The target was a KTSC domain-containing protein from Paenibacillus, or possibly one domain of it: MMIRLNEYRYKEEYTYHLLQSLKNGEAEVFRKDFQELHPSDRAHFFLELSESGRCRVYSVLSPGEFGELYAELTSGMQTRCMQELNRPPAAQMLNKSG

The starting design was a minibinder of 93 residues: SERAKLIKEVKEAIKEAREADEAAGSDNSPEAIKKNKRLLRLLERLIKVLKSPGLREYLAHFAAMYAAALKLGQTKPALEQLQIAIDQIERSQ

The site was a largely helical surface with many nonpolar side chains, among them the target's P63, F66, Y70, M82, L85 and L94, along with the polar N86. The binder met it with its third and fourth helices. From helix 3, A60 and A64 rested on target P63, H61 reached the backbone nearby, and F62 and M65 lay against the nonpolar patch. Binder Y58 on that helix, and Q81 and Q88 on helix 4, formed hydrogen bonds with target N86.

All structures and effects on binding described here were inferred by computation, and none was observed in an experiment. Each round edited the best design so far, called the parent sequence.

In round 1, R38->K was predicted to destabilize the complex. Binder R38, on helix 2, had no lasting contact with the target, and the variant could not be placed on the target with confidence. Since the edit kept the positive charge and lay away from the site, the contacts offered no explanation. The starting design remained the parent sequence.

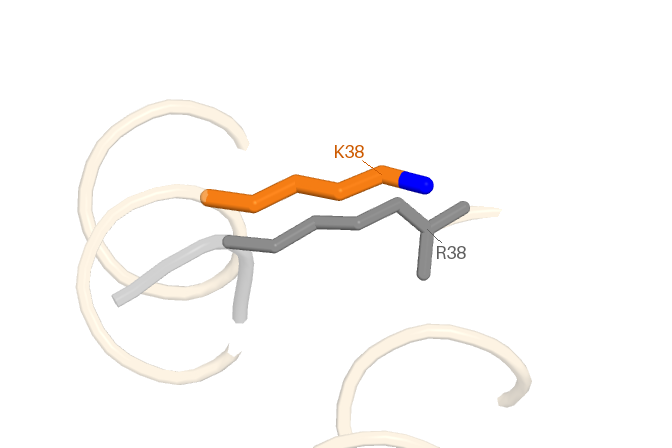
R38->K, with no target residue near enough to draw; in close-ups the old side chain is gray, the new one orange and the target's residues blue. The close-ups each come from a single predicted structure, whose polar contacts are dashed; the description keeps to bonds found in a majority of the models.

Round 2 tried Q88->N, and the calculation favored it. On helix 4, Q88 had formed a hydrogen bond with the backbone of target N86, whereas asparagine, shorter by a methylene group, only grazed that residue. That bond was evidently dispensable, although the contacts did not show why the shorter amide did better. N88 was carried forward.

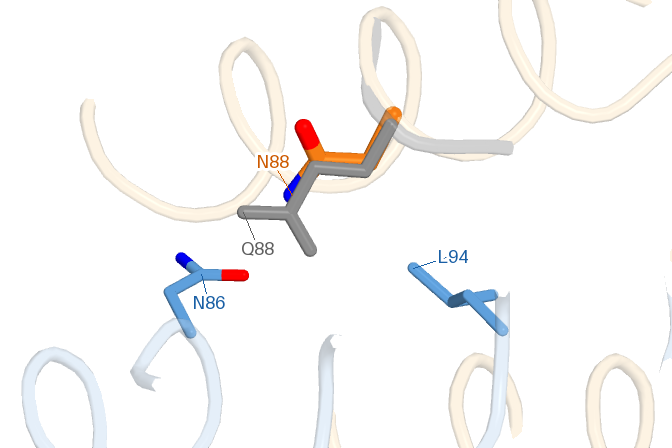
Q88->N beside target N86 and L94.

With R45->E/Y58->W in round 3, the binder became more likely to bind, by the model. Position 45 on helix 2 made no persistent target contact with either charge. Binder Y58 had formed a hydrogen bond with target N86 and leaned on L94. Tryptophan instead bonded to the backbone of L85 and lay against L85, A91 and L94. Binder L55 also gained a backbone hydrogen bond with target N95, and M65 reached target C81, while F62 lost touch with target M82. An indole offers a broad nonpolar face together with a hydrogen bond donor, which plausibly suited this spot, but its effect could not be separated from the charge reversal. Both edits entered the parent sequence.

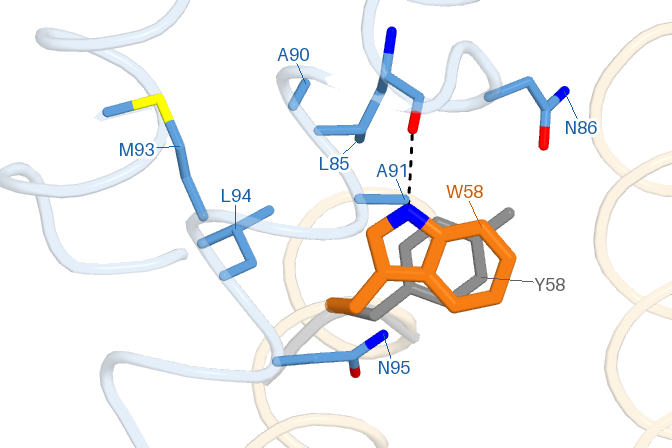
Y58->W among target L85, N86, A91, M93 and L94.

Round 4 applied R38->K to this newer parent sequence and left the predicted stability about the same. Neither side chain engaged the target, though the bond between binder L55 and target N95 disappeared. The penalty of round 1 therefore did not seem a general property of lysine here. R38 stayed.

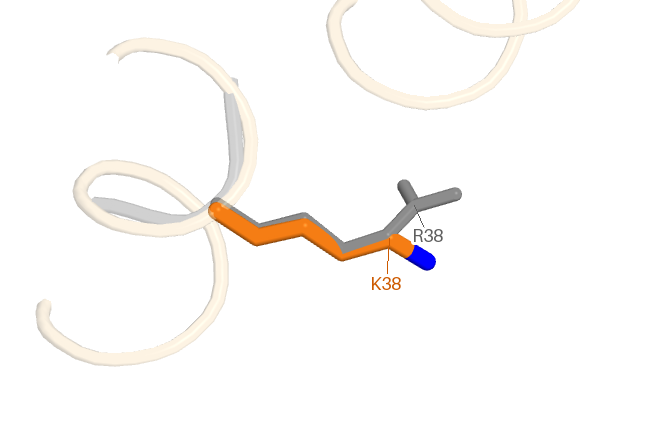
R38->K, with no target residue close enough to be shown.

The calculation strongly disfavored Q81->N in round 5. Binder Q81, on helix 4, had lain against target M82 and Q83 and held N86 through both backbone and side-chain hydrogen bonding. With asparagine, no reliable bound arrangement emerged. The shortening that had helped at position 88 may here have left the amide out of reach of its partner. The edit was dropped.

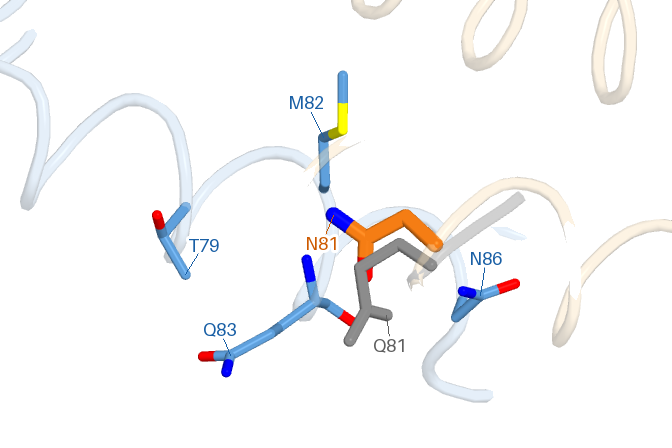
Q81->N, with the variant laid onto the earlier design's pose, near target M82, Q83 and N86.

In round 6, W58->G/A60->F made the design far less likely to bind, by the model. Glycine gave up the tryptophan's hydrogen bond and close packing, and merely brushed target A90, A91 and L94. Position 60 had touched only target P63, but as phenylalanine it also met target Y58, S62, F66 and L85, with the binder now in a different pose. Removing the indole, placing flexible glycine in a helix and adding bulk at position 60 could each have contributed. Neither edit was kept.

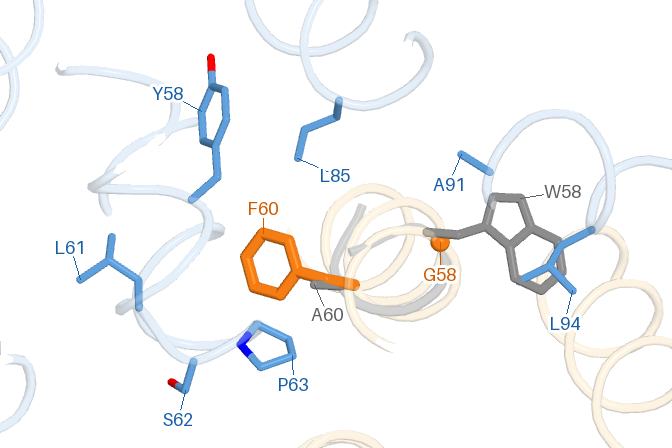
W58->G/A60->F, with the old binder laid onto the new pose, near target Y58, P63, L85, A91 and L94.

Q81->E, in round 7, was predicted to destabilize the complex. Glutamate has nearly the shape of glutamine, and it preserved the packing on target M82 and Q83 and the hydrogen bonding to N86. The contacts thus did not account for the loss. One possibility was the cost of partly burying a negative charge beside a methionine. Q81 was retained.

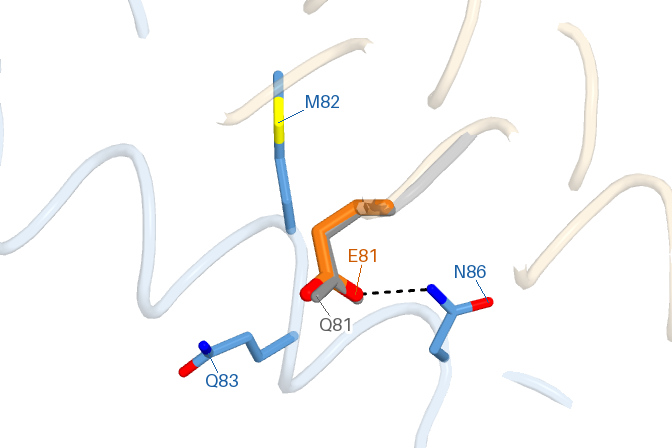
Q81->E against target M82, Q83 and N86.

Round 8 tested Q81->D, which the calculation disfavored by a wide margin. Aspartate kept the contact with target M82 and the backbone bond to N86, but lost Q83 and the side-chain bond to N86. Binder L55 also let go of target N95. Both asparagine and aspartate had now fared much worse than glutamine, and glutamate less badly, suggesting that reach mattered in addition to charge. The parent sequence was unchanged.

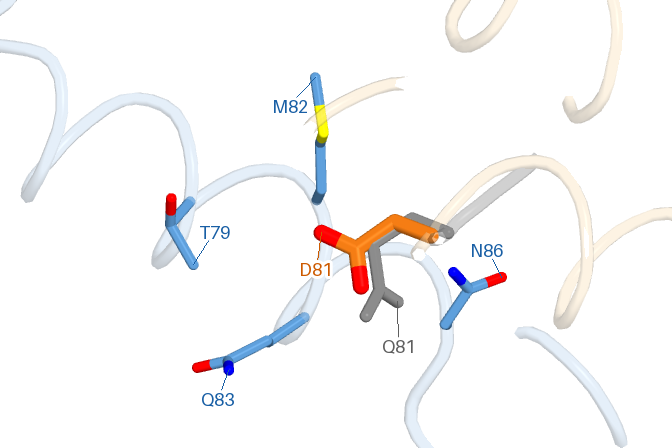
Q81->D near target T79, M82, Q83 and N86.

After F62->L in round 9, the design was less likely to bind, by the model. The ring of binder F62, on helix 3, had covered target L85 and N86. Leucine reached only L85, and the bond from binder L55 to target N95 was again absent. A smaller nonpolar side chain apparently could not span the same surface, and F62 was kept.

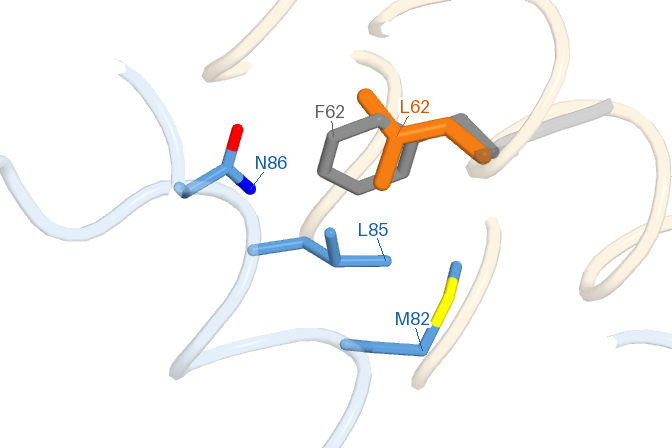
F62->L facing target M82, L85 and N86.

A large destabilization was predicted for A78->R in round 10. The methyl group of binder A78, on helix 4, had sat against target M82, and the arginine variant yielded no trustworthy pose. A long, charged side chain was probably hard to accommodate where the helix came so close to a nonpolar residue. The edit was discarded.

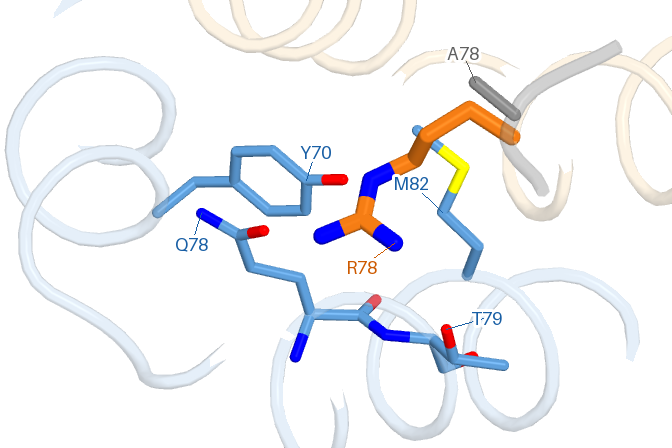
A78->R, with the variant laid onto the earlier design's pose, near target Y70, Q78, T79 and M82.

Round 11 returned to position 81 with Q81->T, and the calculation disfavored it. Threonine still touched target M82 and kept the backbone bond to N86, but lost Q83 and the side-chain bond. Binder P77 gained a contact with M82, while binder M65 drew away from target F66, C81 and L85. Threonine is short, yet it cost less than asparagine or aspartate, so length alone could not order the replacements. Glutamine, the only side chain tried that was both long and neutral, stayed.

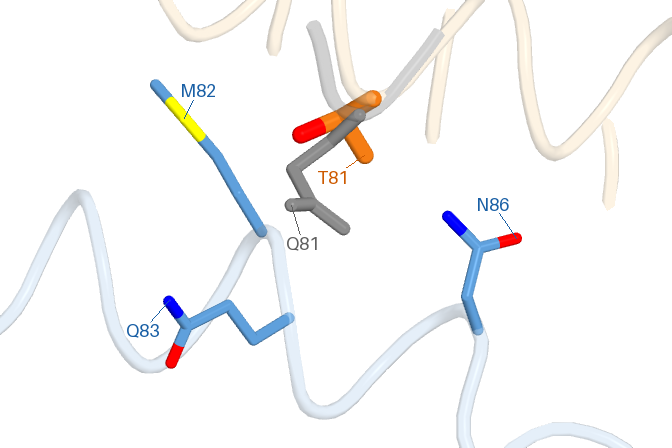
Q81->T beside target M82, Q83 and N86.

In round 12, A60->L/Y66->E was predicted to make the complex less stable. Leucine rested on target P63 just as alanine had, finding no new partner, and binder position 66 had no regular target contact before or after. Nearby, H61 lost its bond to the backbone of target L61, and M65 lost target C81. Either the added bulk or the new charge could have unsettled helix 3. Both edits were set aside.

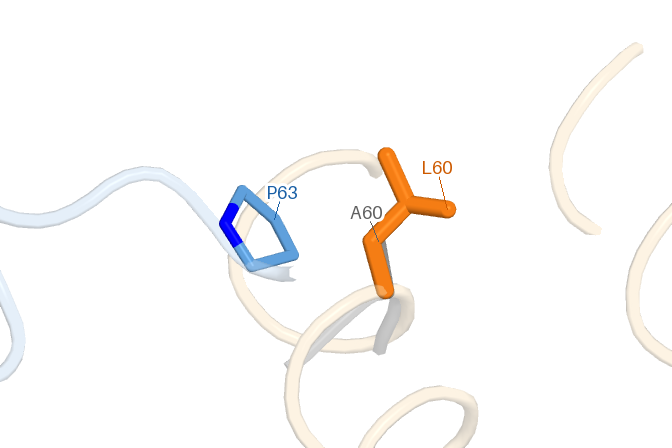
A60->L next to target P63.

Round 13 introduced H61->F, which was predicted to stabilize the complex. Histidine, on helix 3, had formed hydrogen bonds with the backbone of target Y58 and L61 while touching P63 and F66. Phenylalanine gave up those bonds, kept P63 and F66, and extended its packing to target Y58, S62, L85 and M93. Binder F62 regained target M82, although binder L55, W58 and M65 lost their contacts with target N95, A91 and C81, respectively. The result suggested that this mostly nonpolar pocket was better filled by a hydrophobic ring than by a polar one, even at the price of hydrogen bonds. F61 joined the parent sequence.

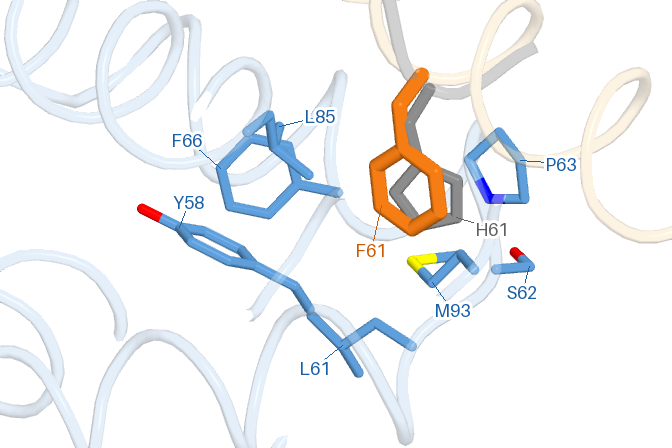
H61->F among target Y58, L61, S62, P63, F66, L85 and M93.

The calculation neither favored nor disfavored S52->T/A78->V in round 14. Binder S52, in a loop, had only skimmed target S97, and threonine made no lasting contact. Valine sat on target M82 as alanine had, while binder F62 lost that residue. In this pairing, position 78 tolerated a modest nonpolar enlargement, in contrast to the earlier arginine. With no clear gain, neither edit was adopted.

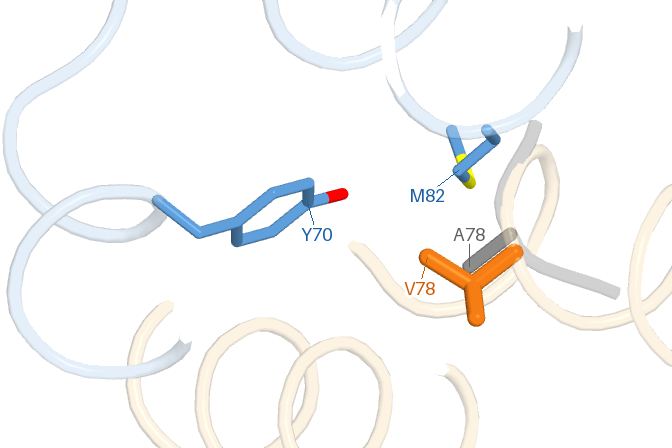
A78->V near target Y70 and M82.

By the model, A68->H/L72->F in round 15 left the design much less likely to bind. Histidine kept the contact that binder A68 had made with target Y70, but phenylalanine lost the contact of L72 with target A71. Binder F61 also parted from target Y58. Larger rings on successive turns may have crowded this end of helix 3, though the loss could not be assigned to either edit. Both were rejected.

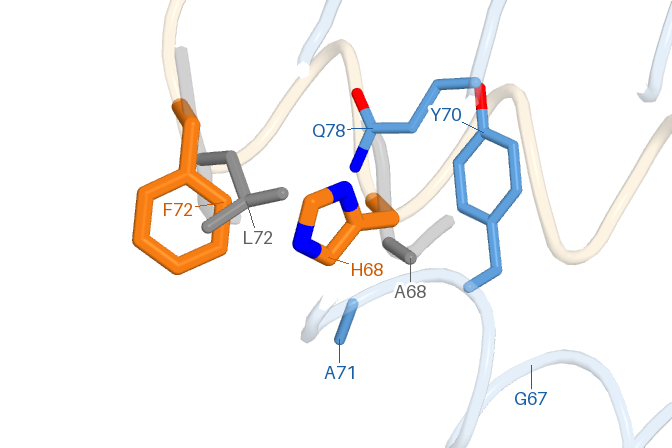
A68->H/L72->F opposite target G67, Y70, A71 and Q78.

Round 16 tried R38->K once more, and binding was predicted to be essentially unchanged. As in round 4, neither arginine nor lysine made a sustained target contact, consistent with a position outside the interface. The parent sequence kept R38.

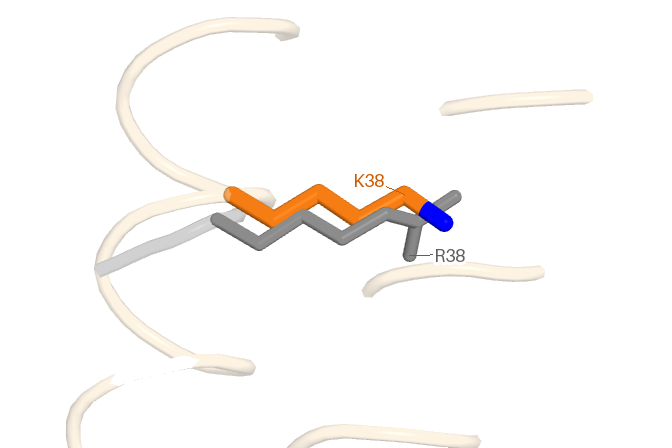
R38->K, again with no target residue within drawing distance.

M65->F was predicted to destabilize the complex greatly in round 17. Binder M65, on helix 3, had nestled among target F66, Y70, M82 and L85. Phenylalanine retained all of these and added C81, so lost contacts could not explain the result. A flexible methionine can follow an irregular pocket, whereas a rigid ring may have touched its walls only with strain. M65 was preserved.

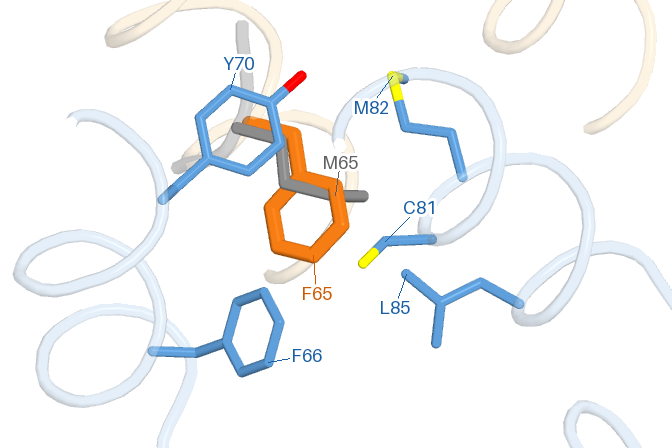
M65->F among target F66, Y70, C81, M82 and L85.

In round 18, the calculation disfavored F62->Y. Tyrosine kept the packing on target M82, L85 and N86, and added hydrogen bonds to the backbone of M82 and N86 and to the N86 side chain. The contacts alone did not explain the loss, but a buried hydroxyl must shed water and needs room, and the new bonds may not have repaid those costs. Phenylalanine, which had also outperformed leucine, remained.

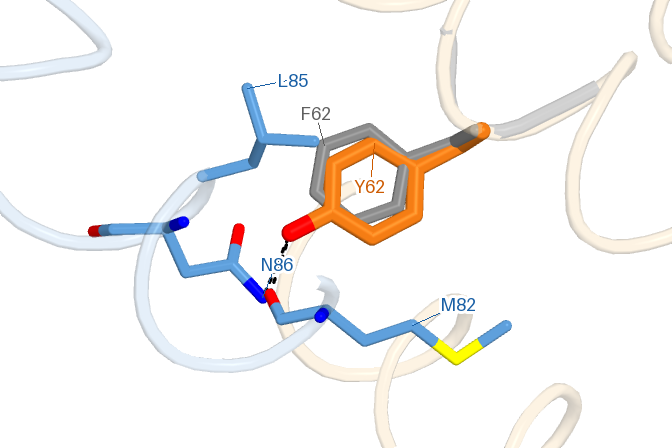
F62->Y against target M82, L85 and N86.

Round 19 combined F61->M/A64->R, and the predicted complex was much less stable. Methionine still met target Y58, P63, F66 and L85, but no longer S62 or M93. Arginine touched target P63, as binder A64 had, without gaining a polar partner. Poorer filling of the pocket and a bulky charge beside the proline were both plausible causes, and neither edit was carried forward.

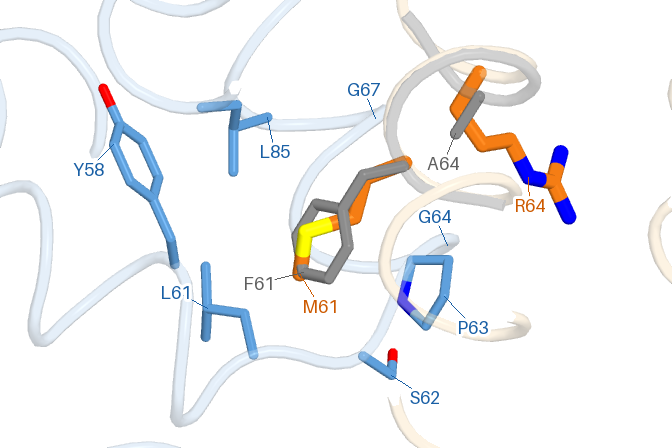
F61->M/A64->R near target Y58, S62, P63, G64 and L85.

The best design was the one from round 13, which carried R45->E/Y58->W/H61->F/Q88->N. Its interface was modelled with confidence, and the calculation strongly favored it over the starting design.

Its sequence was: SERAKLIKEVKEAIKEAREADEAAGSDNSPEAIKKNKRLLRLLEELIKVLKSPGLREWLAFFAAMYAAALKLGQTKPALEQLQIAIDNIERSQ

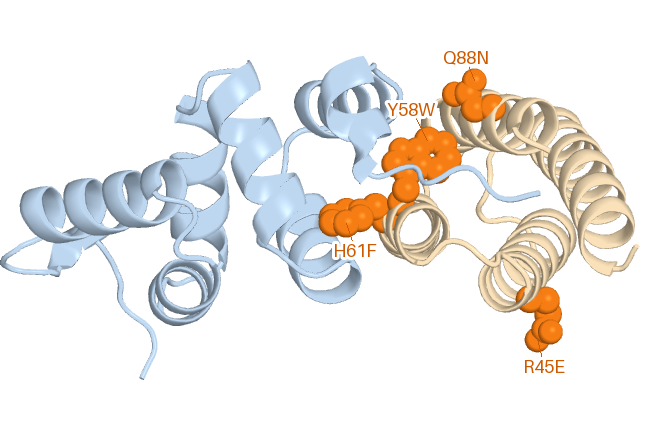
The final complex, with the target pale blue, the binder pale orange and the side chains that differ from the start as orange spheres.

For this target, the predictions favored a nonpolar face on binder helix 3, supported by a neutral hydrogen-bonding side chain on helix 4. Phenylalanine suited position 61, in the pocket lined by target Y58, P63, F66, L85 and M93, and position 62, over target M82, L85 and N86. Flexible methionine suited position 65, and glutamine at 81 served target N86 better than any replacement tried. Tryptophan at 58, bonded to the backbone of target L85 and finally resting on M93, was favored in combination with E45. At 88, asparagine was preferred to glutamine despite making little contact.

The calculations also favored keeping alanine at binder positions 60, 64 and 68 and leucine at 72, although these were changed only in paired edits, and a small nonpolar residue at 78. They argued against arginine at 78, shorter or acidic side chains at 81, leucine or tyrosine at 62, and phenylalanine at 65. Extra contacts or hydrogen bonds did not by themselves improve predicted binding, which appeared to depend more on matching each side chain's size, flexibility and polarity to its place on the target.